# Interface mutations in a minibinder against a LAGLIDADG domain protein

The target is a homing endonuclease LAGLIDADG domain-containing protein from Prokaryotic dsDNA virus sp.

Target sequence: MFTKEQLEGIIVALANPEISIEKDDKQSIGYRIRLRIHFRAMNEDFILILKETLEEHGIDTYYRNREKETRPYPLLRITKVDNMFNLLKLIPKNLEWNRNFSSFLEVLTIVSNKHHLVQKGFDRIVEIKEEASGWRWCRWEIKKDLY

Starting binder sequence: MSELERFFSPEVVEEARKLLEKVKKYMEKNKGVQIINDPMKLYFLLASVIAGKIDTKEFLKLLFGEERTEEILKQ

Folding the sequences together gives this model.
Amino acid sequence: MFTKEQLEGIIVALANPEISIEKDDKQSIGYRIRLRIHFRAMNEDFILILKETLEEHGIDTYYRNREKETRPYPLLRITKVDNMFNLLKLIPKNLEWNRNFSSFLEVLTIVSNKHHLVQKGFDRIVEIKEEASGWRWCRWEIKKDLY
Amino acid sequence: MSELERFFSPEVVEEARKLLEKVKKYMEKNKGVQIINDPMKLYFLLASVIAGKIDTKEFLKLLFGEERTEEILKQ
């Protein structure tokens, strides 16, 4: 089990928020928004201890021993909105959120309120994603005619 | 480094700085070892470990493995 202070440092350093915009003809906008937070490490024991620590804080995670053949490292994945909010609450209150976390929180709020299902909210998410160059964005499947 | 000084004593910050330089030097030599690519996030993590009373060496062993940790610390 990690201490709360160590967990805060681990979240700041190792949590990777990801925003994916994927083509989906079933959506009226033509796209769906997929939000994930990942933790990756070289050591499976680190990841399993982290999983237990997060579970003690009410955060459920999916463990995978590797993400894919080209990324053969163990990871934790968080996909549920409530777990993501609970994780973000563990970031130290006196630390200004880095740009990645504050931008992700805005997107998470839009999605949690279902505002991504209308053009204005969807457009805001696209704007945030375009401004966040250098983030670990897993897929860019938005075509130029999105706008 | 005003962000870390708001959270940690000067002794913790300096100890974390020294360790950060060793880890950065190791990762520059070993490009396949790059789980954390933001130096400021790594700095915060190392300071948190030092302040959190876990054995810093044991934490590094969890993060990098025993052999890599010993190479880092020998620098």

All structures and outcomes described here are computed, each effect coming from a comparison of predicted interfaces rather than from measurement.

## The binder's helical face

Trial 1 changes the binder's E to P at position 3, L to F at position 45 and R to L at position 68, which is predicted to destabilize the complex greatly. In the starting design, E3 of helix 1 lies near the like-charged target E96, L45 of helix 3 rests against target G9, I10 and A13, and R68 of helix 5 grazes target M42. The variant has no reliable placement on the target. Phenylalanine may be too bulky for the close approach that glycine and alanine allow, although the other mutations could contribute.

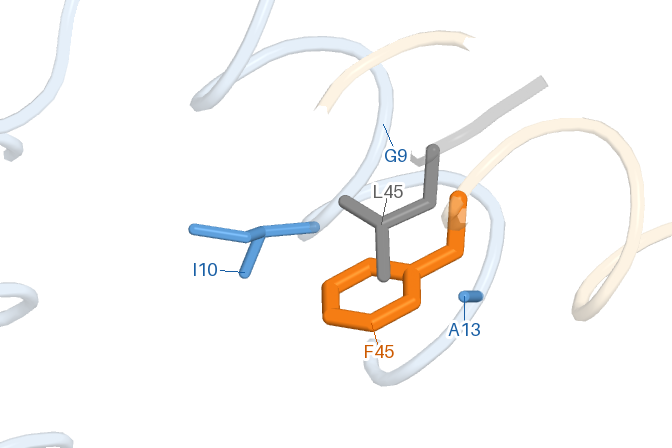
Binder L to F at position 45 beside target G9, I10 and A13, with the old side chain gray, the new one orange and target residues blue. In every panel, a dashed line is a polar contact in that particular model; a bond that most other predictions lack is treated as absent in the text.

Trial 2 introduces V to F at position 49 and L to A at position 63, and predicted binding appears greatly diminished. Binder V49, in helix 3, only brushes target Q6, while L63 in helix 4 lies against target F46. The variant cannot be positioned with confidence, perhaps because it adds bulk at one site and removes nonpolar contact at the other.

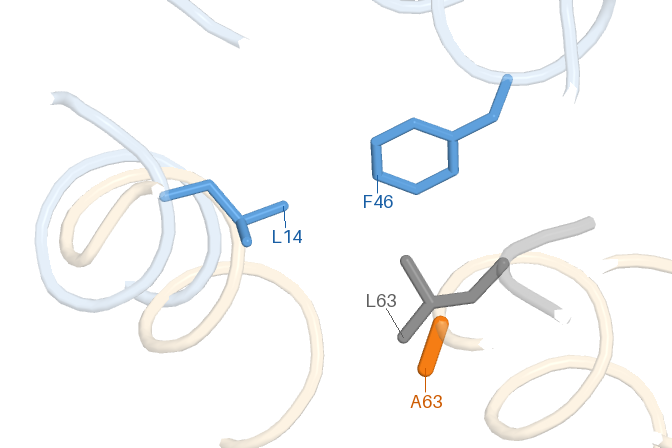
Binder L to A at position 63 near target L14 and F46, with the variant superimposed on the earlier pose.

Trial 3 pairs E to R at position 3 with L to T at position 62, and the predicted interaction suffers. Binder L62 in helix 4 contacts target F2, F46 and I49 and forms a backbone hydrogen bond with target N43. Arginine should remove the repulsion from target E96, yet no dependable pose emerges. The shorter, polar threonine probably covers the hydrophobic patch less well than leucine.

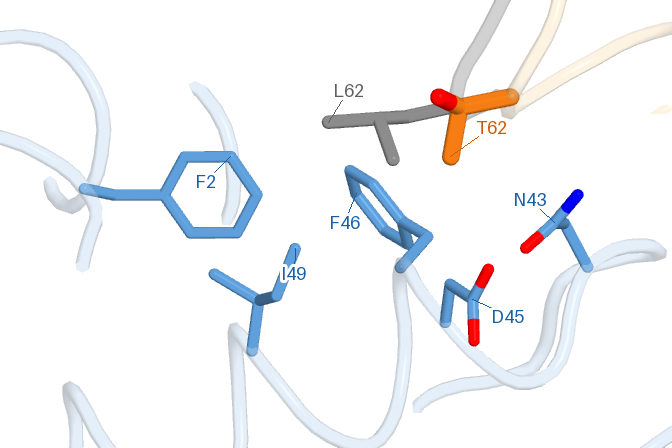
Binder L to T at position 62 among target F2, N43, D45, F46 and I49.

Trial 4 makes E to D at position 3, F to A at position 44 and A to Y at position 51, after which the modelled interaction is severely undermined. In helix 3, binder F44 spans target G9, V12 and L95, and A51 lightly touches target E5. The variant's placement is uncertain. Losing the aromatic ring is a plausible cause, though tyrosine may also crowd the interface, and aspartate retains the charge near target E96.

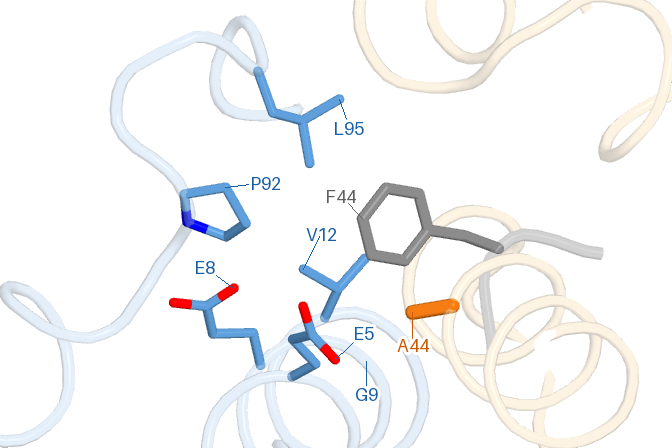
Binder F to A at position 44, overlaid on the earlier pose, with target E5, E8, G9, V12, P92 and L95.

Trial 5 combines E to S at position 3, L to A at position 45 and R to N at position 68; by prediction, the binder plausibly binds much worse. Again no pose is trustworthy. Serine removes the charge near target E96 and asparagine replaces a marginal contact, while alanine probably cannot fill the space that leucine occupies over target G9, I10 and A13. The starting design remains the parent sequence.

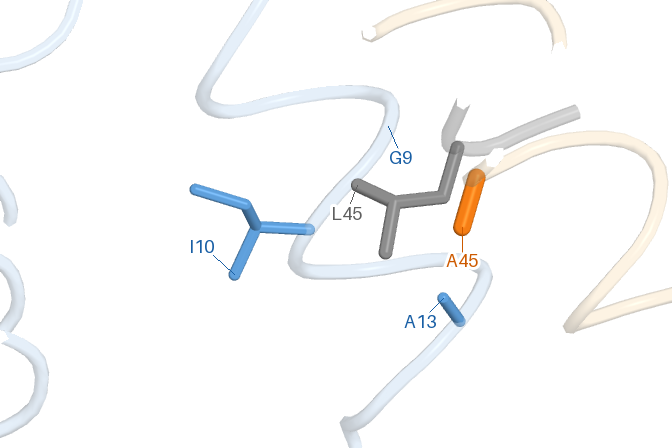
Binder L to A at position 45 facing target G9, I10 and A13.

## The binder's first helices and the target loop around L95

Trial 6 introduces F to Y at position 7 and V to Y at position 33, with which the binder is expected to bind more tightly. In helix 1, Y7 keeps the phenylalanine's contact with target L95, reaches P92 and forms a hydrogen bond to the backbone of K93, presumably through its added hydroxyl. Loop residue 33 exchanges target M42 for Y73. Elsewhere, binder F59 gains target Q6, while F44 loses target L95 and L62 loses target F46. Either tyrosine could account for the improvement, and both enter the parent sequence.

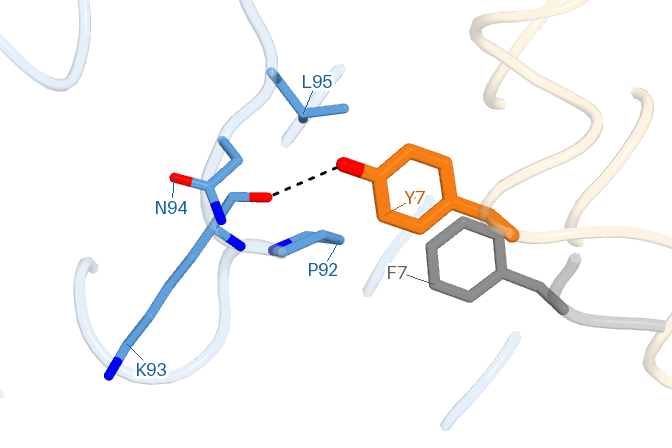
Binder F to Y at position 7 beside target P92, K93, N94 and L95.

Trial 7 changes L to N at position 20 and F to M at position 44, which strongly destabilizes the predicted complex. Binder F44 lies on target E8, G9, V12 and W97 in the parent sequence, and the variant has no well-defined pose. A flexible methionine may be a poor substitute for a broad, flat ring. Binder L20 in helix 2 makes no consistent target contact, but a polar replacement could disturb the binder's own fold.

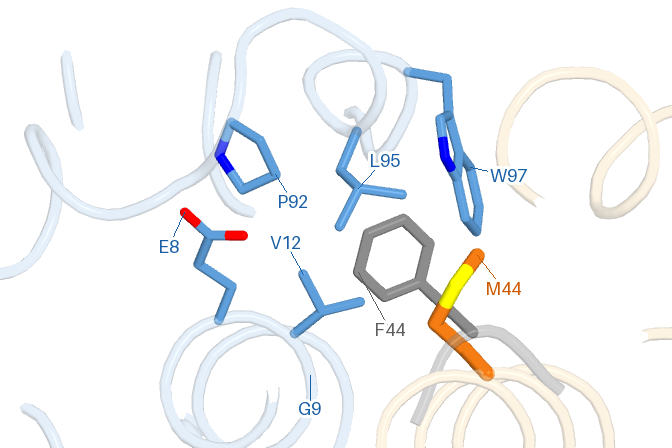
Binder F to M at position 44 with target E8, G9, V12, P92, L95 and W97.

Trial 8 carries Y to W at position 7, R to E at position 17 and K to N at position 24, and modelled binding appears sharply diminished. Binder W7 contacts target W97, giving up P92, L95 and the hydrogen bond to K93, which suggests that the larger ring fits this loop poorly. In helix 2, position 17 remains without a lasting contact and position 24 loses its light touch on target W140. Binder L62 regains target F46, evidently without compensating.

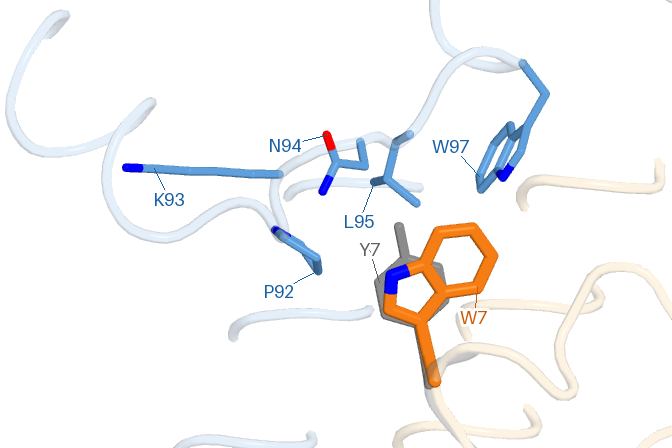
Binder Y to W at position 7 near target P92, K93, N94, L95 and W97.

Trial 9 pairs E to D at position 3 with L to R at position 20, and the predicted interaction suffers badly, leaving no credible pose. Binder E3 now lies against target W97, which the shorter aspartate may not reach. Position 20 has no regular target contact, so any effect of the arginine is probably indirect.

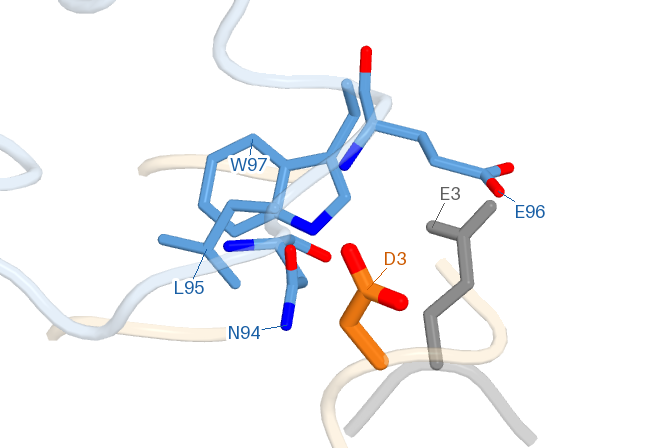
Binder E to D at position 3, superimposed on the earlier pose, with target N94, L95, E96 and W97.

## Binder helices 3 and 4 and their adjoining loops

Trial 10 makes D to Y at position 38 and L to Y at position 62, and the computed interaction is severely undermined. In the parent sequence, loop residue D38 touches target W137, while L62 contacts target F2 and I49 and keeps its backbone bond to N43. The variant cannot be placed reliably. Both mutations add a large ring, and either may exceed the available space.

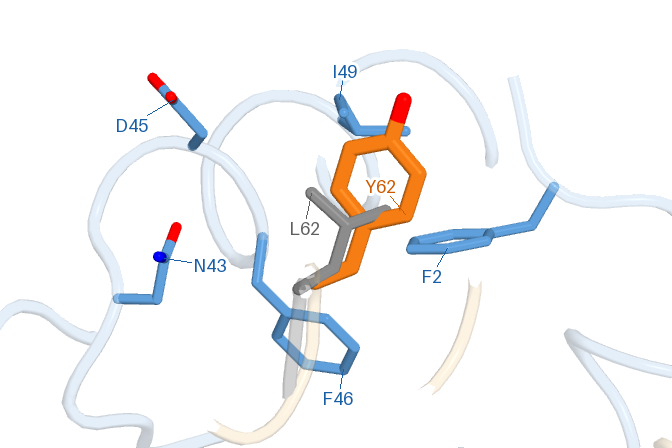
Binder L to Y at position 62 among target F2, N43, D45, F46 and I49.

Trial 11 combines E to P at position 3 with S to H at position 48; in the prediction, the binder plausibly binds worse. In helix 3, S48 only skims target E5, Q6 and G9, whereas H48 presses against E5, E8 and G9. However, proline retains only a faint contact with target W97, and binder Y7 loses target P92. These losses at helix 1 may outweigh the added contact, or histidine may itself be too large.

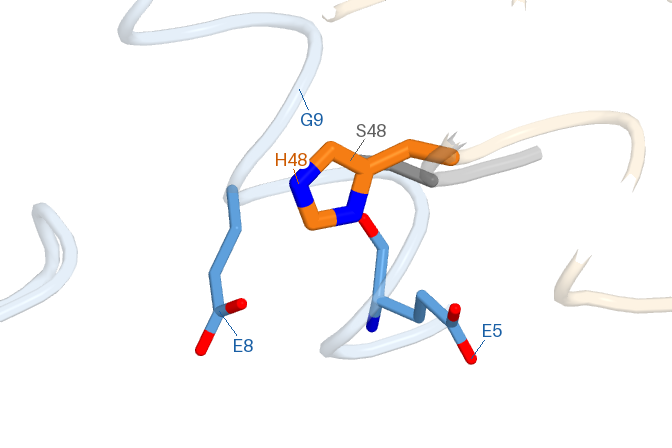
Binder S to H at position 48 beside target E5, E8 and G9.

Trial 12 introduces I to L at position 35 and L to E at position 45, with which the binder is expected to bind far less tightly. Its pose is unresolved. Leucine alters the shape of a loop residue resting on target A41 and M42. Glutamate is the more drastic change, since burying a charge against target G9, I10 and A13 would cost hydration without providing an ionic partner.

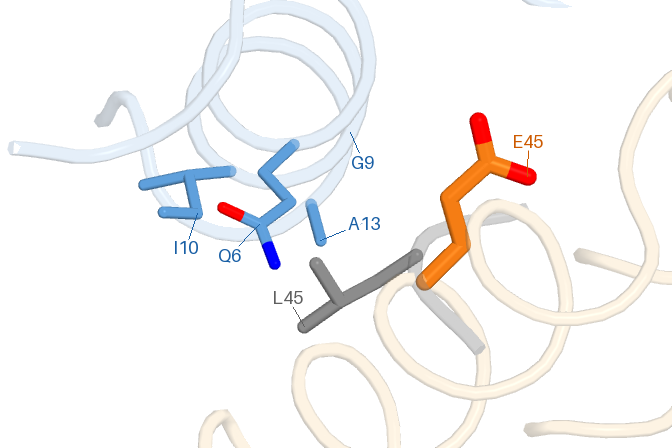
Binder L to E at position 45 facing target Q6, G9, I10 and A13.

Trial 13 changes Y to F at position 7 and Q to G at position 34, which is predicted to destabilize the complex. The binder shifts on the target: F7 contacts target W97 in place of P92, L95 and the K93 backbone, and binder M40 loses W97. Position 34 has no stable contact before or after. The shift could reflect either the missing hydroxyl or a loop loosened by glycine.

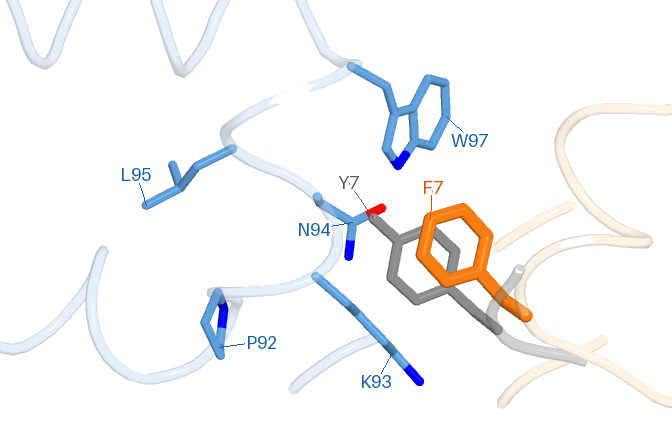
Binder Y to F at position 7 near target P92, K93, N94, L95 and W97.

Trial 14 carries D to S at position 38 and I to T at position 54, and predicted binding appears greatly enhanced. In the loop after helix 3, T54 preserves the isoleucine's contacts with target T3 and Q6 and adds a hydrogen bond to Q6. Threonine keeps a branched shape while offering a hydroxyl to these polar neighbours. S38 gives up target W137 and gains no persistent contact, although removing the charge may also help. The two effects cannot be separated, and both mutations join the parent sequence.

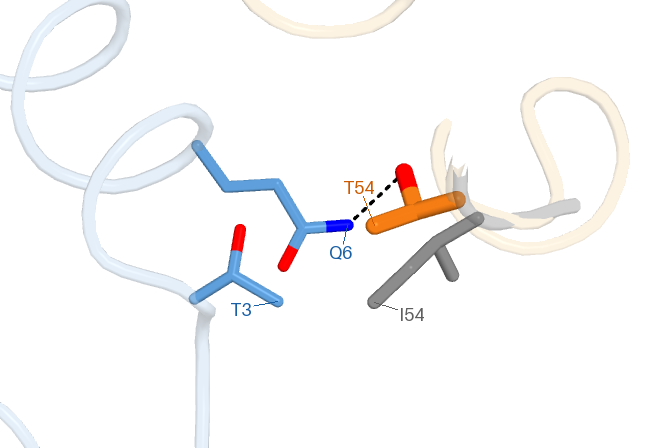
Binder I to T at position 54 beside target T3 and Q6.

Trial 15 combines Y to F at position 7, I to L at position 35 and L to D at position 45, and the modelled interaction suffers greatly. In this parent sequence, Y7 contacts only target P92, I35 lies on target L14, A41 and M42, and L45 still covers target G9, I10 and A13. No convincing pose remains. As in trial 12, an acid on a nonpolar surface is the likeliest cause, but the same mutation at position 35 accompanies it both times.

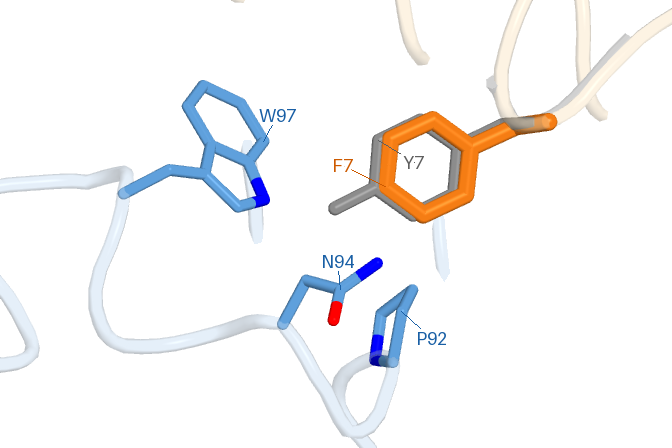
Binder Y to F at position 7, overlaid on the earlier pose, with target P92, N94 and W97.

## The loop before binder helix 3 and the surrounding helices

Trial 16 makes Y to F at position 7, G to M at position 32 and A to S at position 47, after which the predicted interaction is strengthened. Binder F7 contacts target L95 as well as P92, so the hydroxyl appears dispensable here. M32 supplies a nonpolar contact with target M42 where glycine had none, while S47 in helix 3, like the alanine, makes no sustained contact. Nearby, binder E28 and Y33 gain target W140, and Q34 replaces Y33 against target Y73. This rearrangement may underlie the gain, and all three mutations pass into the parent sequence.

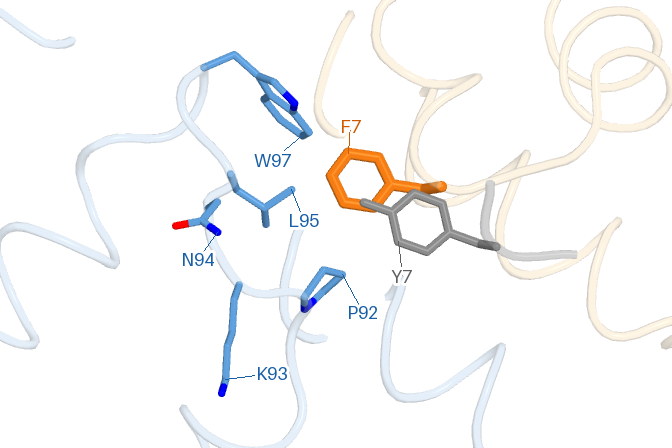
Binder Y to F at position 7 with target P92, K93, N94, L95 and W97.

Trial 17 introduces M to G at position 32, Y to K at position 33 and I to S at position 36; as modelled, the binder plausibly binds much worse. These loop residues lie against target M42, W140 and L14, respectively, and I36 also forms a backbone hydrogen bond with W140. The variant has no assured placement, probably because the loop loses much of its nonpolar surface at once.

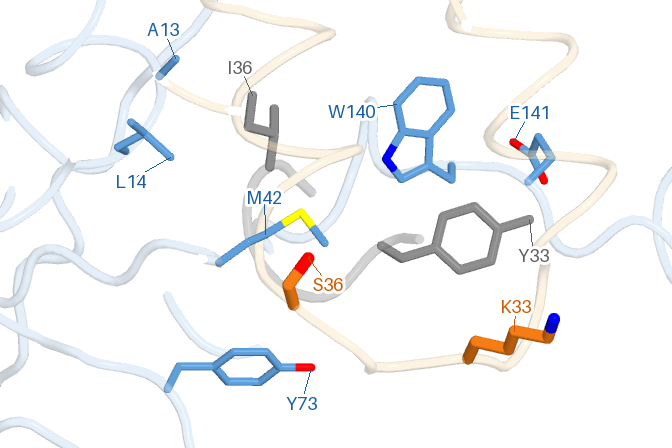
Binder I to S at position 36 and Y to K at position 33, superimposed on the earlier pose, with target A13, L14, M42, Y73, W140 and E141.

Trial 18 pairs L to W at position 62 with R to F at position 68, and the binder is expected to bind less tightly. Binder W62 keeps target I49 and the backbone bond to N43 but loses F2. F68 fails to maintain the arginine's contact with target M42, and binder E28 loses target W140. Alongside the threonine and tyrosine variants, this suggests that position 62 depends on leucine's shape as well as its hydrophobicity.

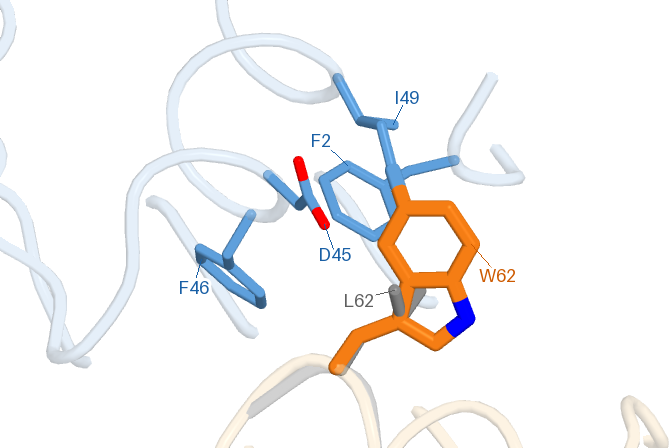
Binder L to W at position 62 near target F2, D45, F46 and I49.

Trial 19 changes F to V at position 44 and L to F at position 45, which greatly destabilizes the computed complex and leaves its geometry uncertain. Binder F44 now bridges target E8, G9, V12, P92, L95 and W97, a reach that valine is unlikely to match. Phenylalanine at position 45 may again crowd target G9, I10 and A13.

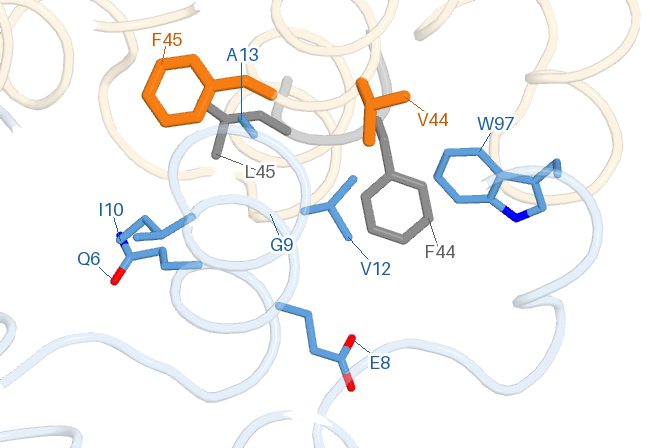
Binder F to V at position 44 and L to F at position 45 with target Q6, E8, G9, I10, V12, A13 and W97.

## The interface as a whole

The best design is that of trial 16, whose modelled interface is confident and whose predicted binding is far better than that of the starting design. It carries M32, Y33, S38, S47 and T54, with position 7 returned to phenylalanine.

Final binder sequence: MSELERFFSPEVVEEARKLLEKVKKYMEKNKMYQIINSPMKLYFLLSSVIAGKTDTKEFLKLLFGEERTEEILKQ

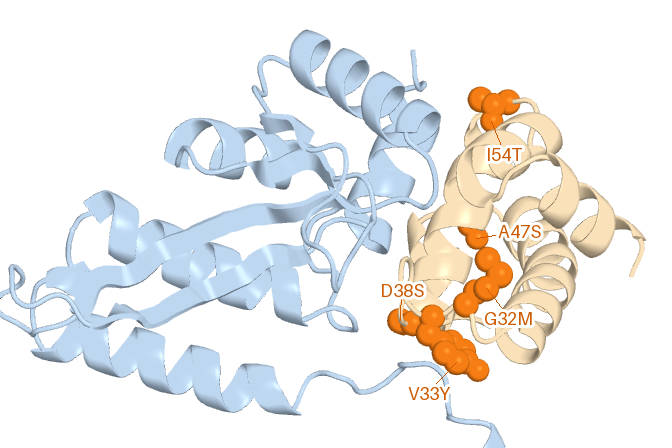
The final complex, with the target pale blue, the binder pale orange and side chains that differ from the start as orange spheres.

The predictions favor a hydrophobic centre of closely matched shape, although every trial combines mutations and individual preferences remain inferences. Binder position 44 suits a phenylalanine bridging the target's first helix and the loop around L95, and position 45 a leucine over target G9, I10 and A13. In helix 4, F59, L62 and L63 together cover target F2, I10, F46 and I49. Position 7 accepts phenylalanine or tyrosine against target P92 and L95, with binder E3 beside target W97.

In the binder's loop, the predictions favor substantial nonpolar or aromatic side chains: M32 on target M42, Y33 on W140, I35 among L14, M42 and Y73, and I36 on L14. Small polar residues suit the margins. In the final model, binder S38 forms a hydrogen bond to the backbone of target C138, and T54 contacts target T3 and Q6, although its hydrogen bond from trial 14 is no longer evident. The predictions argue against replacing the ring at position 44, changing the size or adding charge at position 45, substituting L62, placing tryptophan at position 7, and stripping the loop of its hydrophobic side chains.